# A nanobody against a YafQ family toxin from Pseudomonas aeruginosa

The target is a YafQ family toxin from a type II toxin-antitoxin system of Pseudomonas aeruginosa.

Target sequence: MNREAVLHEQFKRELHNEKQAGRDLTKLKQAMQILSQGGVLPFEYCDGPLVSGQGSHTCVVGIGLHLIYKVDVEMGWVVFARLGSSSIFE

Starting nanobody: QVQLQESGGGLVQPGGSLRLSCAASGFTSRILFMRWYRQAPGEEREFVAFILLKKGIINYADSVKGRFTISRDNGKNTLYLQMNSLKPEDTAVYFCVAVDKDAQPSWGQGTQVTVSS

Folding the sequences together gives this model.
């Protein structure tokens, strides 16, 4: 099932920063496409829940690059919440 | 840079218990989080348990919550998965993965758990 992609304001700022730094975003773009199509990320993304019971996930989307996203099953959304180094977990 | 070795799998009766170990070596001080996954024959890998090491945040799949407990040995680079009240549905190869601060994953080779009467 396709999901509506919702970009959190913090994710937008973090994405802009990564683009300005010249980061390779190929794997991020692939992950976002898979998730927006209602798919499950392949095992190499190391995807899995971050916070119990809330649908938040973390995965690896490049060298030094982590993604936090949330699936809202009731709304049919995938919310892209955070993007960046390990500091996004602090 | 991190190497993982799982152990502790085996054959167990329904209702029984096993404790899996995932021993990490190499640059283990850089590990950000660890997960357990499992894969039954003909199926995709399924999330089981997660720990964010610095903050101690722990999360489980709904199918194992209340039966499985993730923990680690302070000062030893070993992650544990205590599996209680085992069911035939828990039969799978169990994998650990460690993701470091550079978003670099390291996978173990897996350990077989078989729950059968």
């Amino acid at each position: 099932m396709n999901r509506e992609a919702v970009l959190h304001e913090q994710f937008k700022r973090e994405l802009h920063n990564e683009k300005q730094a010249g980061r390779d975003l190929t794997k991020l773009k692939q992950a976002m496409q898979i998730l927006s199509q209602g798919g499950v990320l392949p095992f190499e993304y190391c995807d899995g829940p971050l916070v119990s019971g809330q649908g938040s996930h973390t995965c690896v989307v490049g060298i030094g690059l982590h993604l936090i996203y949330k699936v809202d099953v009731e709304m049919g959304w995938v919310v892209f919440a955070r993007l960046g180094s390990s500091s996004i977990f602090e | 840079q991190v190497q993982l070795q799982e152990s502790g799998g085996g054959l167990v009766q329904p209702g029984g218990s096993l404790r899996l170990s995932c021993a990490a070596s190499g640059f283990t001080s850089r590990i950000l989080f660890m997960r357990w996954y499992r894969q039954a024959p003909g199926e995709e890998r399924e999330f089981v348990a997660f720990i964010l090491l610095k903050k101690g945040i722990i999360n489980y799949a709904d199918s194992v919550k209340g039966r499985f407990t993730i923990s680690r040995d302070n000062g030893k680079n070993t992650l544990y998965l205590q599996m209680n009240s085992l069911k035939p549905e828990d039969t799978a190869v169990y994998f650990c993965v460690a993701v470091d601060k550079d978003a670099q994953p390291s996978w173990g080779q897996g350990t077989q758990v078989t729950v059968s009467s």

Residues are numbered sequentially along each chain, not by an antibody scheme. Structures and outcomes alike are computed, and none has been checked by experiment.

The starting design meets the toxin with all three CDRs and part of its framework. In CDR1, L32 rests on target S86 and F89, F33 lies against target T58, and R35 hydrogen-bonds to the target backbone at C46, G48 and T58. In CDR2, F50 meets target L50 and L52 meets target F89. CDR3 covers target C46, V60 and the stretch from G64 to H66, while framework R45 and W107 lean on target F43. Each variant is made from the best design so far, the incumbent, and compared with it.

1. Two CDR3 swaps, D to S at position 102 and P to I at position 105, leave the predicted standing about unchanged. Serine keeps the hydrogen bond to target G64, which joins backbone to backbone and needs no particular side chain. Isoleucine reaches target V60 as well as C46, and binder V97 joins it on C46, but binder A103 loses target L65. The starting design remains the incumbent.

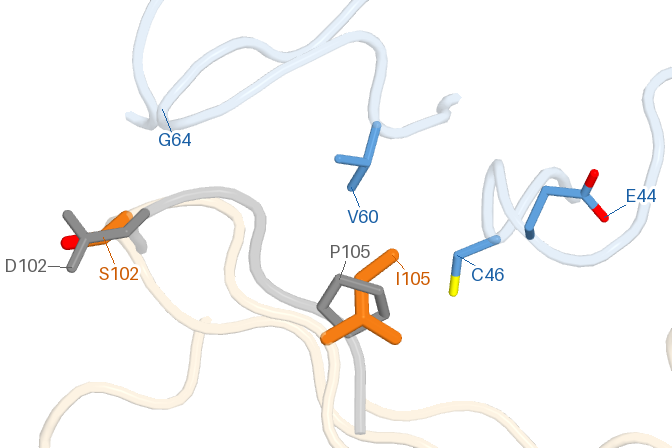
D to S at 102 and P to I at 105 near target E44, C46, V60 and G64, with old side chains gray, new ones orange and target residues blue. Each close-up shows one of several predicted models, with close polar atoms joined by dashes; the text goes by what most predictions agree on, which may be fewer bonds.

2. L to I at position 52 in CDR2, together with V to W at position 99 in CDR3, is strongly disfavored by the calculation. No reliable binding pose emerges. Binder V99 normally sits against target C46 and V60, where a tryptophan may be too bulky, although the change beside target F89 at position 52 could also contribute.

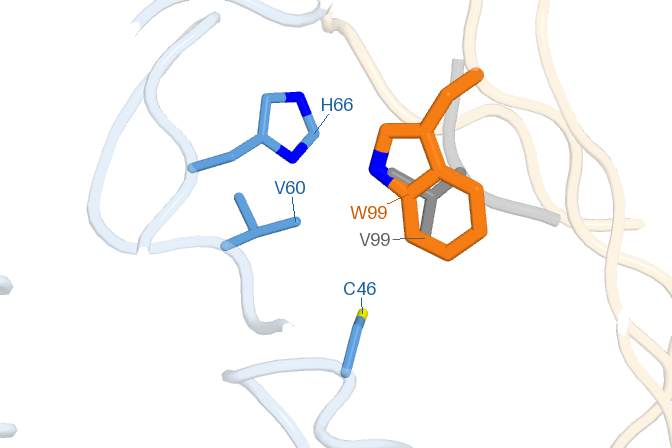
V to W at 99, with target C46, V60 and H66.

3. P to I at position 105, now alone, performs about as well as the incumbent in silico. Proline touches target C46, and isoleucine again extends that contact to V60 while binder A103 loses target L65. The gain and loss may offset each other, and the swap is not retained.

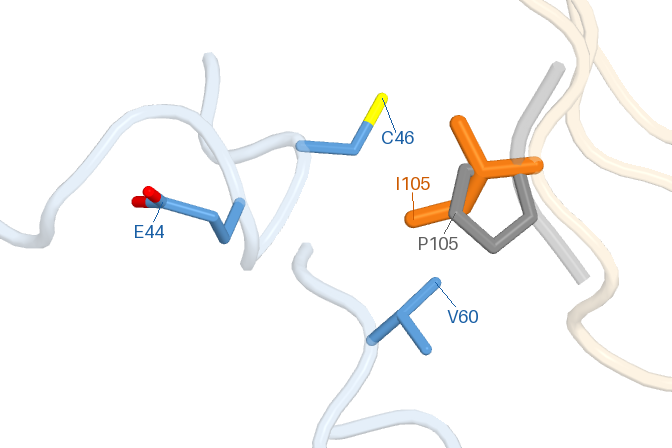
P to I at 105, with target E44, C46 and V60.

4. A to Y at position 103 in CDR3 is predicted to destabilize the complex severely. In the incumbent, the alanine nestles among target V60, G64, L65 and H66. With tyrosine the placement of the nanobody becomes uncertain, which suggests that this recess accepts a methyl group but has no room for a ring.

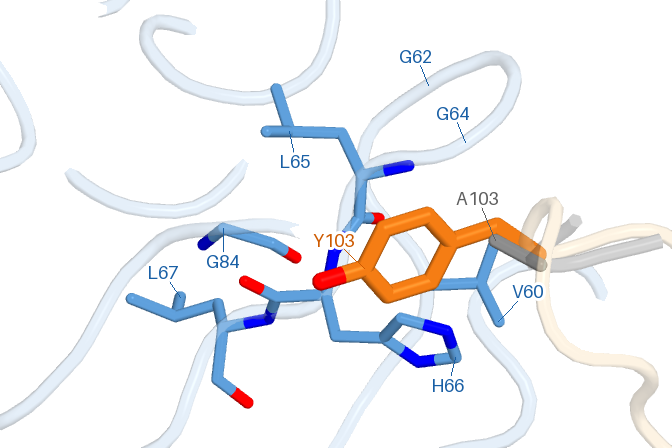
A to Y at 103, laid onto the earlier design's pose, with target V60, G62, G64, L65 and H66.

5. V to L at position 99 is expected to hurt a great deal. Valine's fit against target C46 and V60 gives way to no dependable pose. Leucine is also nonpolar, but it is longer and branches farther from the backbone. Taken with the tryptophan variant, this suggests a site with a tight limit on size.

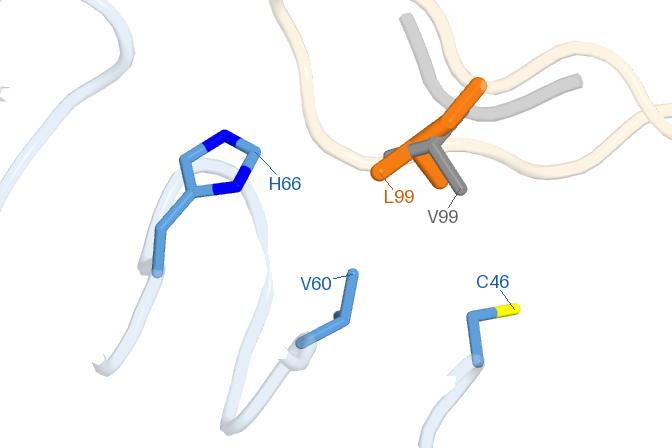
V to L at 99, with target C46, V60 and H66.

6. Combining L to V at position 52 with P to N at position 105 underperforms badly in silico. The model finds no convincing arrangement of the two chains. Valine shortens the side chain that reached target F89, and asparagine puts a polar amide where proline lay on target C46. Either could be responsible.

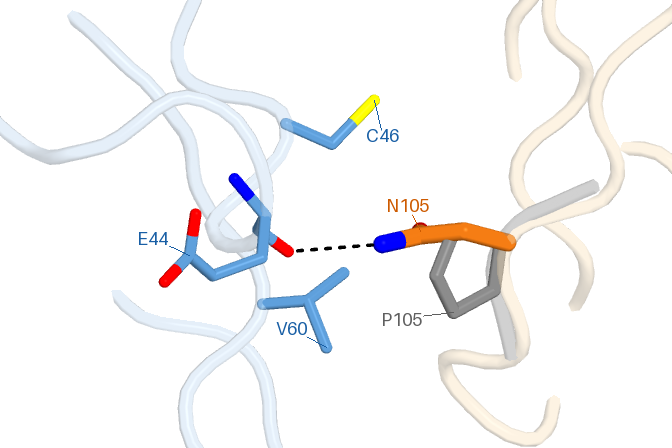
P to N at 105, with target E44, C46 and V60.

7. L to H at position 52 is disfavored by the calculation. The leucine lies against the ring of target F89, whereas the histidine variant has no trustworthy pose. A flat, polar imidazole may fit this nonpolar surrounding less well. This single swap shows that position 52 is sensitive in its own right.

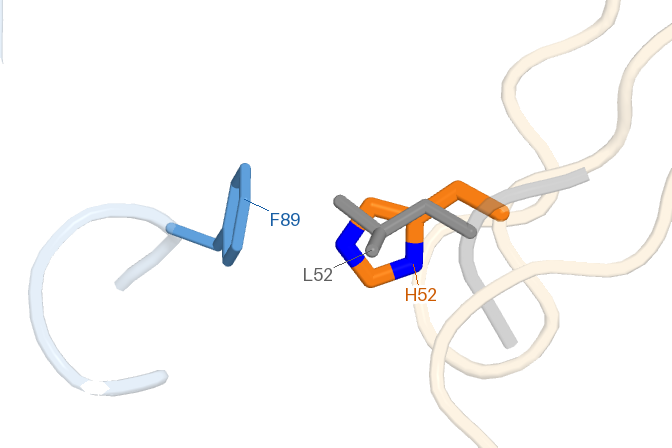
L to H at 52, with target F89.

8. Two CDR1 swaps, L to F at position 32 and R to Y at position 35, are expected neither to help nor to hurt. Phenylalanine keeps the contacts with target S86 and F89. Tyrosine hydrogen-bonds to the backbone of target C46 and packs against that residue, giving up arginine's bonds to G48 and T58. Nearby, binder F33 gains target F89, binder F50 gains T58 and binder N59 bonds to the P49 backbone, while binder L52 and A103 lose F89 and L65 respectively. The contacts rearrange without net benefit, and the incumbent stays.

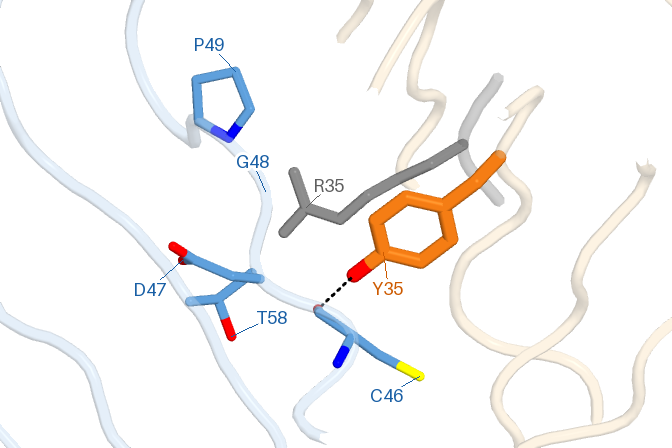
R to Y at 35, with target C46, D47, G48, P49 and T58.

9. L to S at position 32, with D to T at position 100 in CDR3, is predicted to destabilize the complex. The pose is no longer well defined. Binder D100 only grazes target H66, whereas binder L32 covers target S86 and F89. Losing that nonpolar cover to a small, polar serine is the likelier cause, though this pair alone cannot establish it.

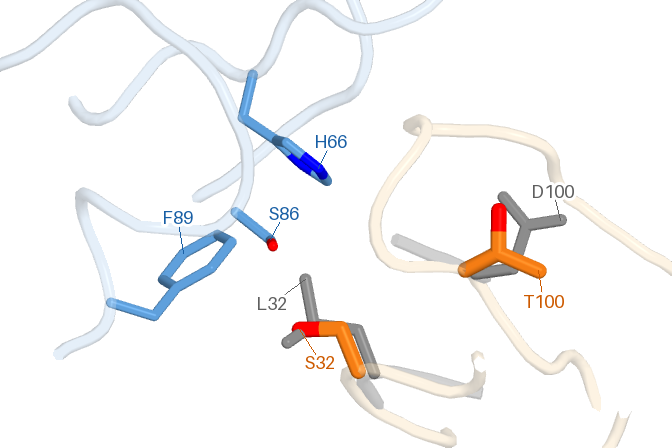
L to S at 32 and D to T at 100, with target H66, S86 and F89.

10. In CDR2, F to L at position 50 and L to T at position 52 together underperform in silico. Both swaps shrink side chains that rest on hydrophobic target residues, L50 and F89 respectively, and no reliable pose remains. Reduced nonpolar burial is a plausible reason, but the cost cannot be divided between them.

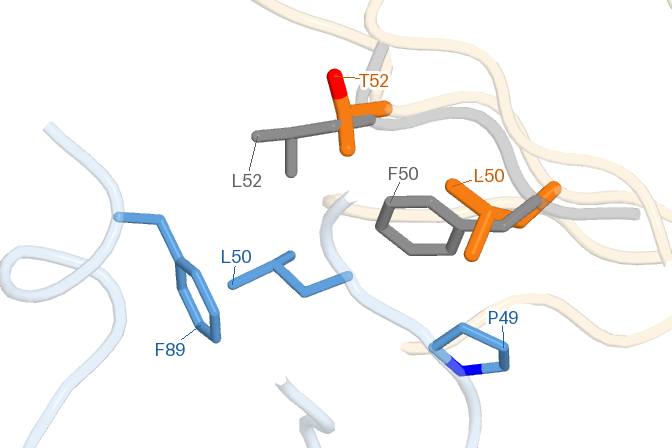
F to L at 50 and L to T at 52, with target P49, L50 and F89.

11. K to G at position 101 in CDR3 makes little difference to the calculation. Lysine lies on target S86, while glycine merely brushes G64, H66 and S86. Binder Q104 picks up target I63 and binder P105 picks up V60, but binder A103 leaves V60, and the bonds from binder D102 to G64 and binder R35 to G48 disappear. The lysine seems dispensable, yet removing it gains nothing, so it stays.

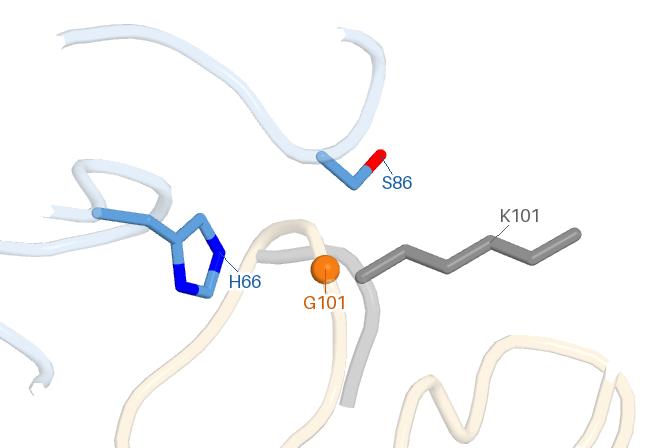
K to G at 101, with target H66 and S86.

12. F to V at position 50, paired with P to N at position 105, is expected to hurt. The variant cannot be placed on the toxin with confidence. It removes the ring that meets target L50 and again sets an amide beside target C46. Both changes plausibly weaken hydrophobic packing, and neither is tested alone.

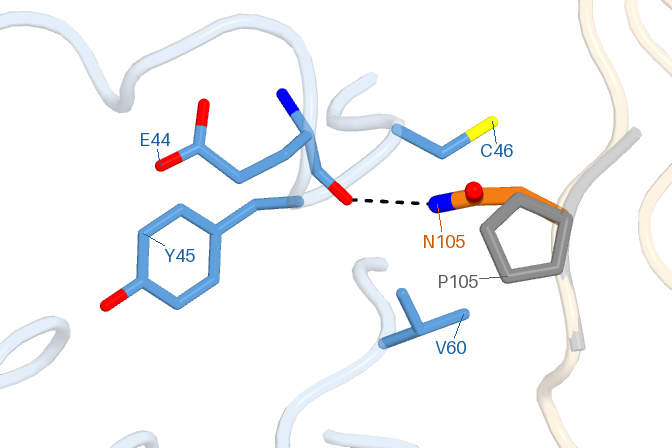
P to N at 105, with target E44, Y45, C46 and V60.

13. D to T at position 100, on its own, is favored by the calculation. Like aspartate, threonine has only marginal contact with target H66, but the backbone of neighboring binder K101 now hydrogen-bonds to that histidine. The effect appears indirect, perhaps because an uncharged, beta-branched residue settles the loop. The result also points to serine 32 as the liability in variant 9. This design becomes the incumbent.

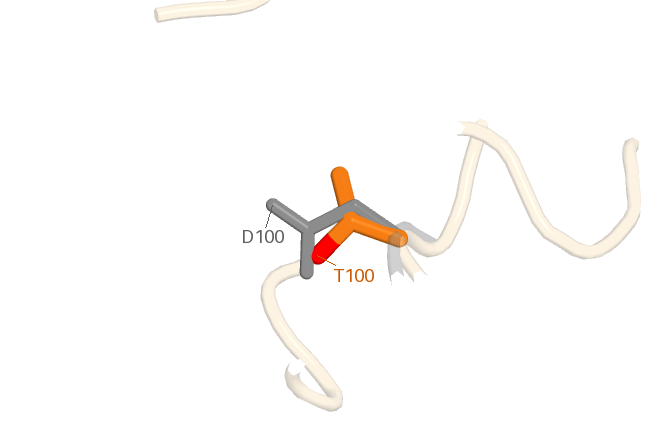
D to T at 100, with no target residue near enough to be drawn.

14. P to I at position 105, made on the T100 design, is predicted to stabilize the complex. Isoleucine spans target C46 and V60 where proline reached only C46, and binder V97 gains C46 as binder W107 releases it. Similar packing brought no advantage earlier, so the contacts alone do not explain the difference; the benefit may depend on the loop containing T100. I105 is carried forward.

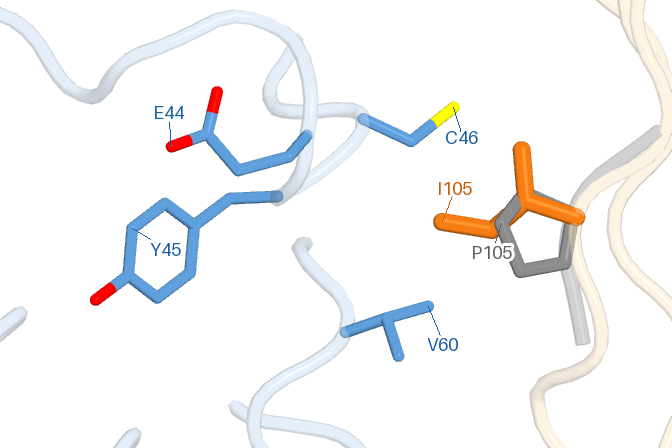
P to I at 105, with target E44, Y45, C46 and V60.

15. F to S at position 50 and A to V at position 103 are, together, heavily disfavored by the calculation. No credible pose is found. Serine strips the aromatic cover from target L50, and valine adds bulk where alanine fits among target V60, G64 and H66. Crowding would agree with the tyrosine result at 103, but either swap could do the damage.

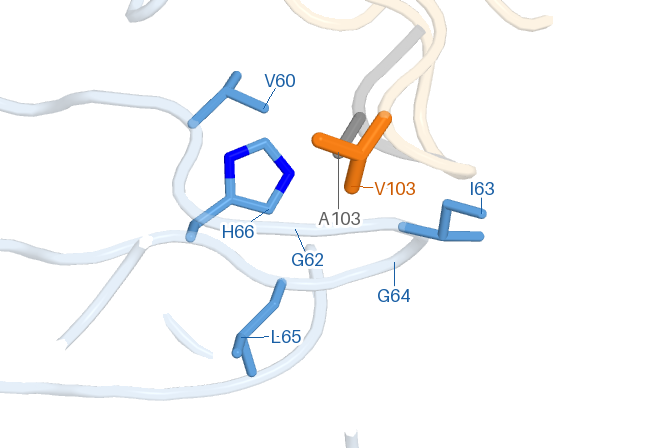
A to V at 103, with target V60, G62, G64, L65 and H66.

16. L to I at position 32 with R to K at position 35 underperforms by a wide margin in silico. Isoleucine still touches target S86 and F89, and binder F33 gains F89. The incumbent's arginine bonds to the target backbone at C46, G48, P49 and T58, whereas lysine bonds to and packs on C46 alone. The bond from binder K101 to target H66 also goes. A partly buried charge with too few partners may be costly, though the swap at 32 cannot be excluded.

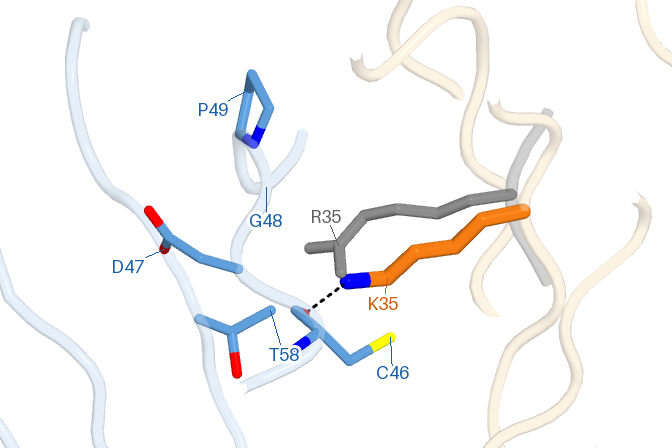
R to K at 35, with target C46, D47, G48, P49 and T58.

17. R to A at position 35 comes out roughly level with the incumbent in the calculation. Alanine makes no lasting target contact, but binder F50 now lies against target G48, P49 and T58, apparently taking over the vacated surface. Binder L32 loses target S86, and binder V97 loses C46. Arginine's hydrogen bonds are thus dispensable, perhaps because they do little more than repay the cost of burying its charge. The swap is not adopted.

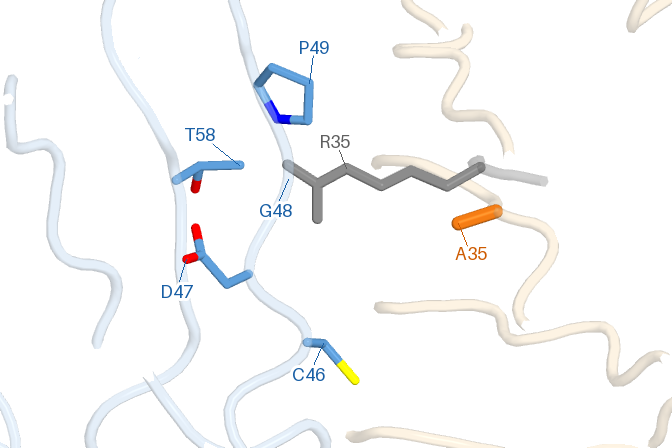
R to A at 35, with target C46, D47, G48, P49 and T58.

18. F to Y at position 33 in CDR1, with D to E at position 102, is expected to help. Tyrosine rests on target T58 as phenylalanine did, and glutamate keeps the backbone bond to target G64. These unchanged contacts do not explain the gain, and neither swap can be credited separately. Both enter the new incumbent.

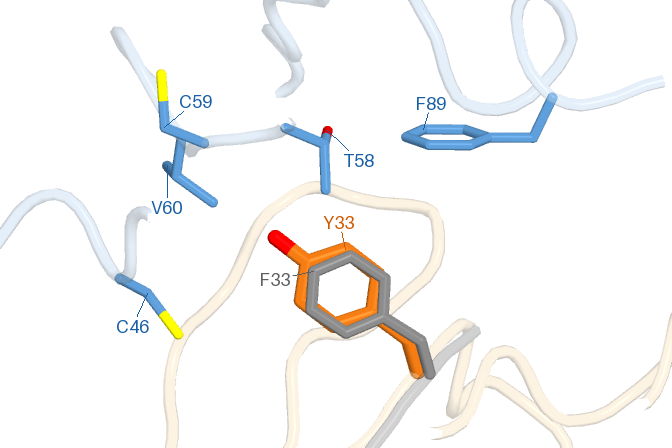
F to Y at 33, with target C46, T58, C59, V60 and F89.

19. R to M at position 35 and K to Y at position 101 jointly outperform the incumbent in silico. Methionine trades arginine's backbone bonds for packing on target C46, while tyrosine keeps both the contact with target S86 and the backbone bond to H66. Binder Y33 now hydrogen-bonds to the C46 backbone, binder Y37 exchanges its bond to target D47 for packing on F43, and binder F50 gains G48. Binder L32 and K55 lose target S86 and E90 respectively. An uncharged side chain at 35 may let its neighbors close in, but position 101 could share the credit. Both swaps are kept.

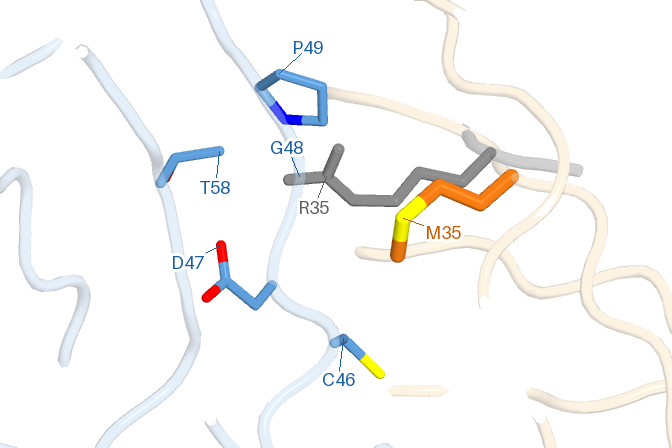
R to M at 35, with target C46, D47, G48, P49 and T58.

The best design overall is variant 19, which carries Y33, M35, T100, Y101, E102 and I105. The calculation favors it strongly over the start and models its interface with confidence.

Final nanobody: QVQLQESGGGLVQPGGSLRLSCAASGFTSRILYMMWYRQAPGEEREFVAFILLKKGIINYADSVKGRFTISRDNGKNTLYLQMNSLKPEDTAVYFCVAVTYEAQISWGQGTQVTVSS

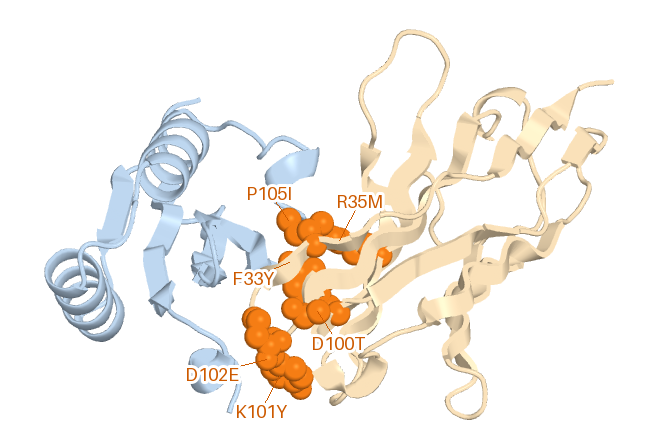
The whole final complex, with the target pale blue, the binder pale orange and side chains that differ from the start as orange spheres.

The predictions favor a binder that covers target C46 and V60 with closely fitted nonpolar side chains. Valine at binder position 99 and alanine at 103 appear to have little room to grow, while isoleucine at 105 extends the cover once T100 is present. Polar contacts come largely through backbone atoms: binder T100, Y101 and A103 use theirs to bond to target H66, and binder Y33 and N59 bond to the target backbone at C46 and P49. Position 35 needs no positive charge, and the best design has methionine there.

Around this center, the calculation favors keeping hydrophobic cover: binder F50 over target G48, P49, L50 and T58, binder L52 beside target L50 in the final pose, and leucine or perhaps phenylalanine at 32 on target F89. Framework Y37, R45 and W107 surround target F43. The predictions argue most directly against larger residues at 99 and 103 and histidine at 52. On the weaker evidence of paired swaps, they also discourage smaller residues at 50, other replacements of L52, serine at 32, asparagine at 105, and lysine at 35 combined with isoleucine at 32.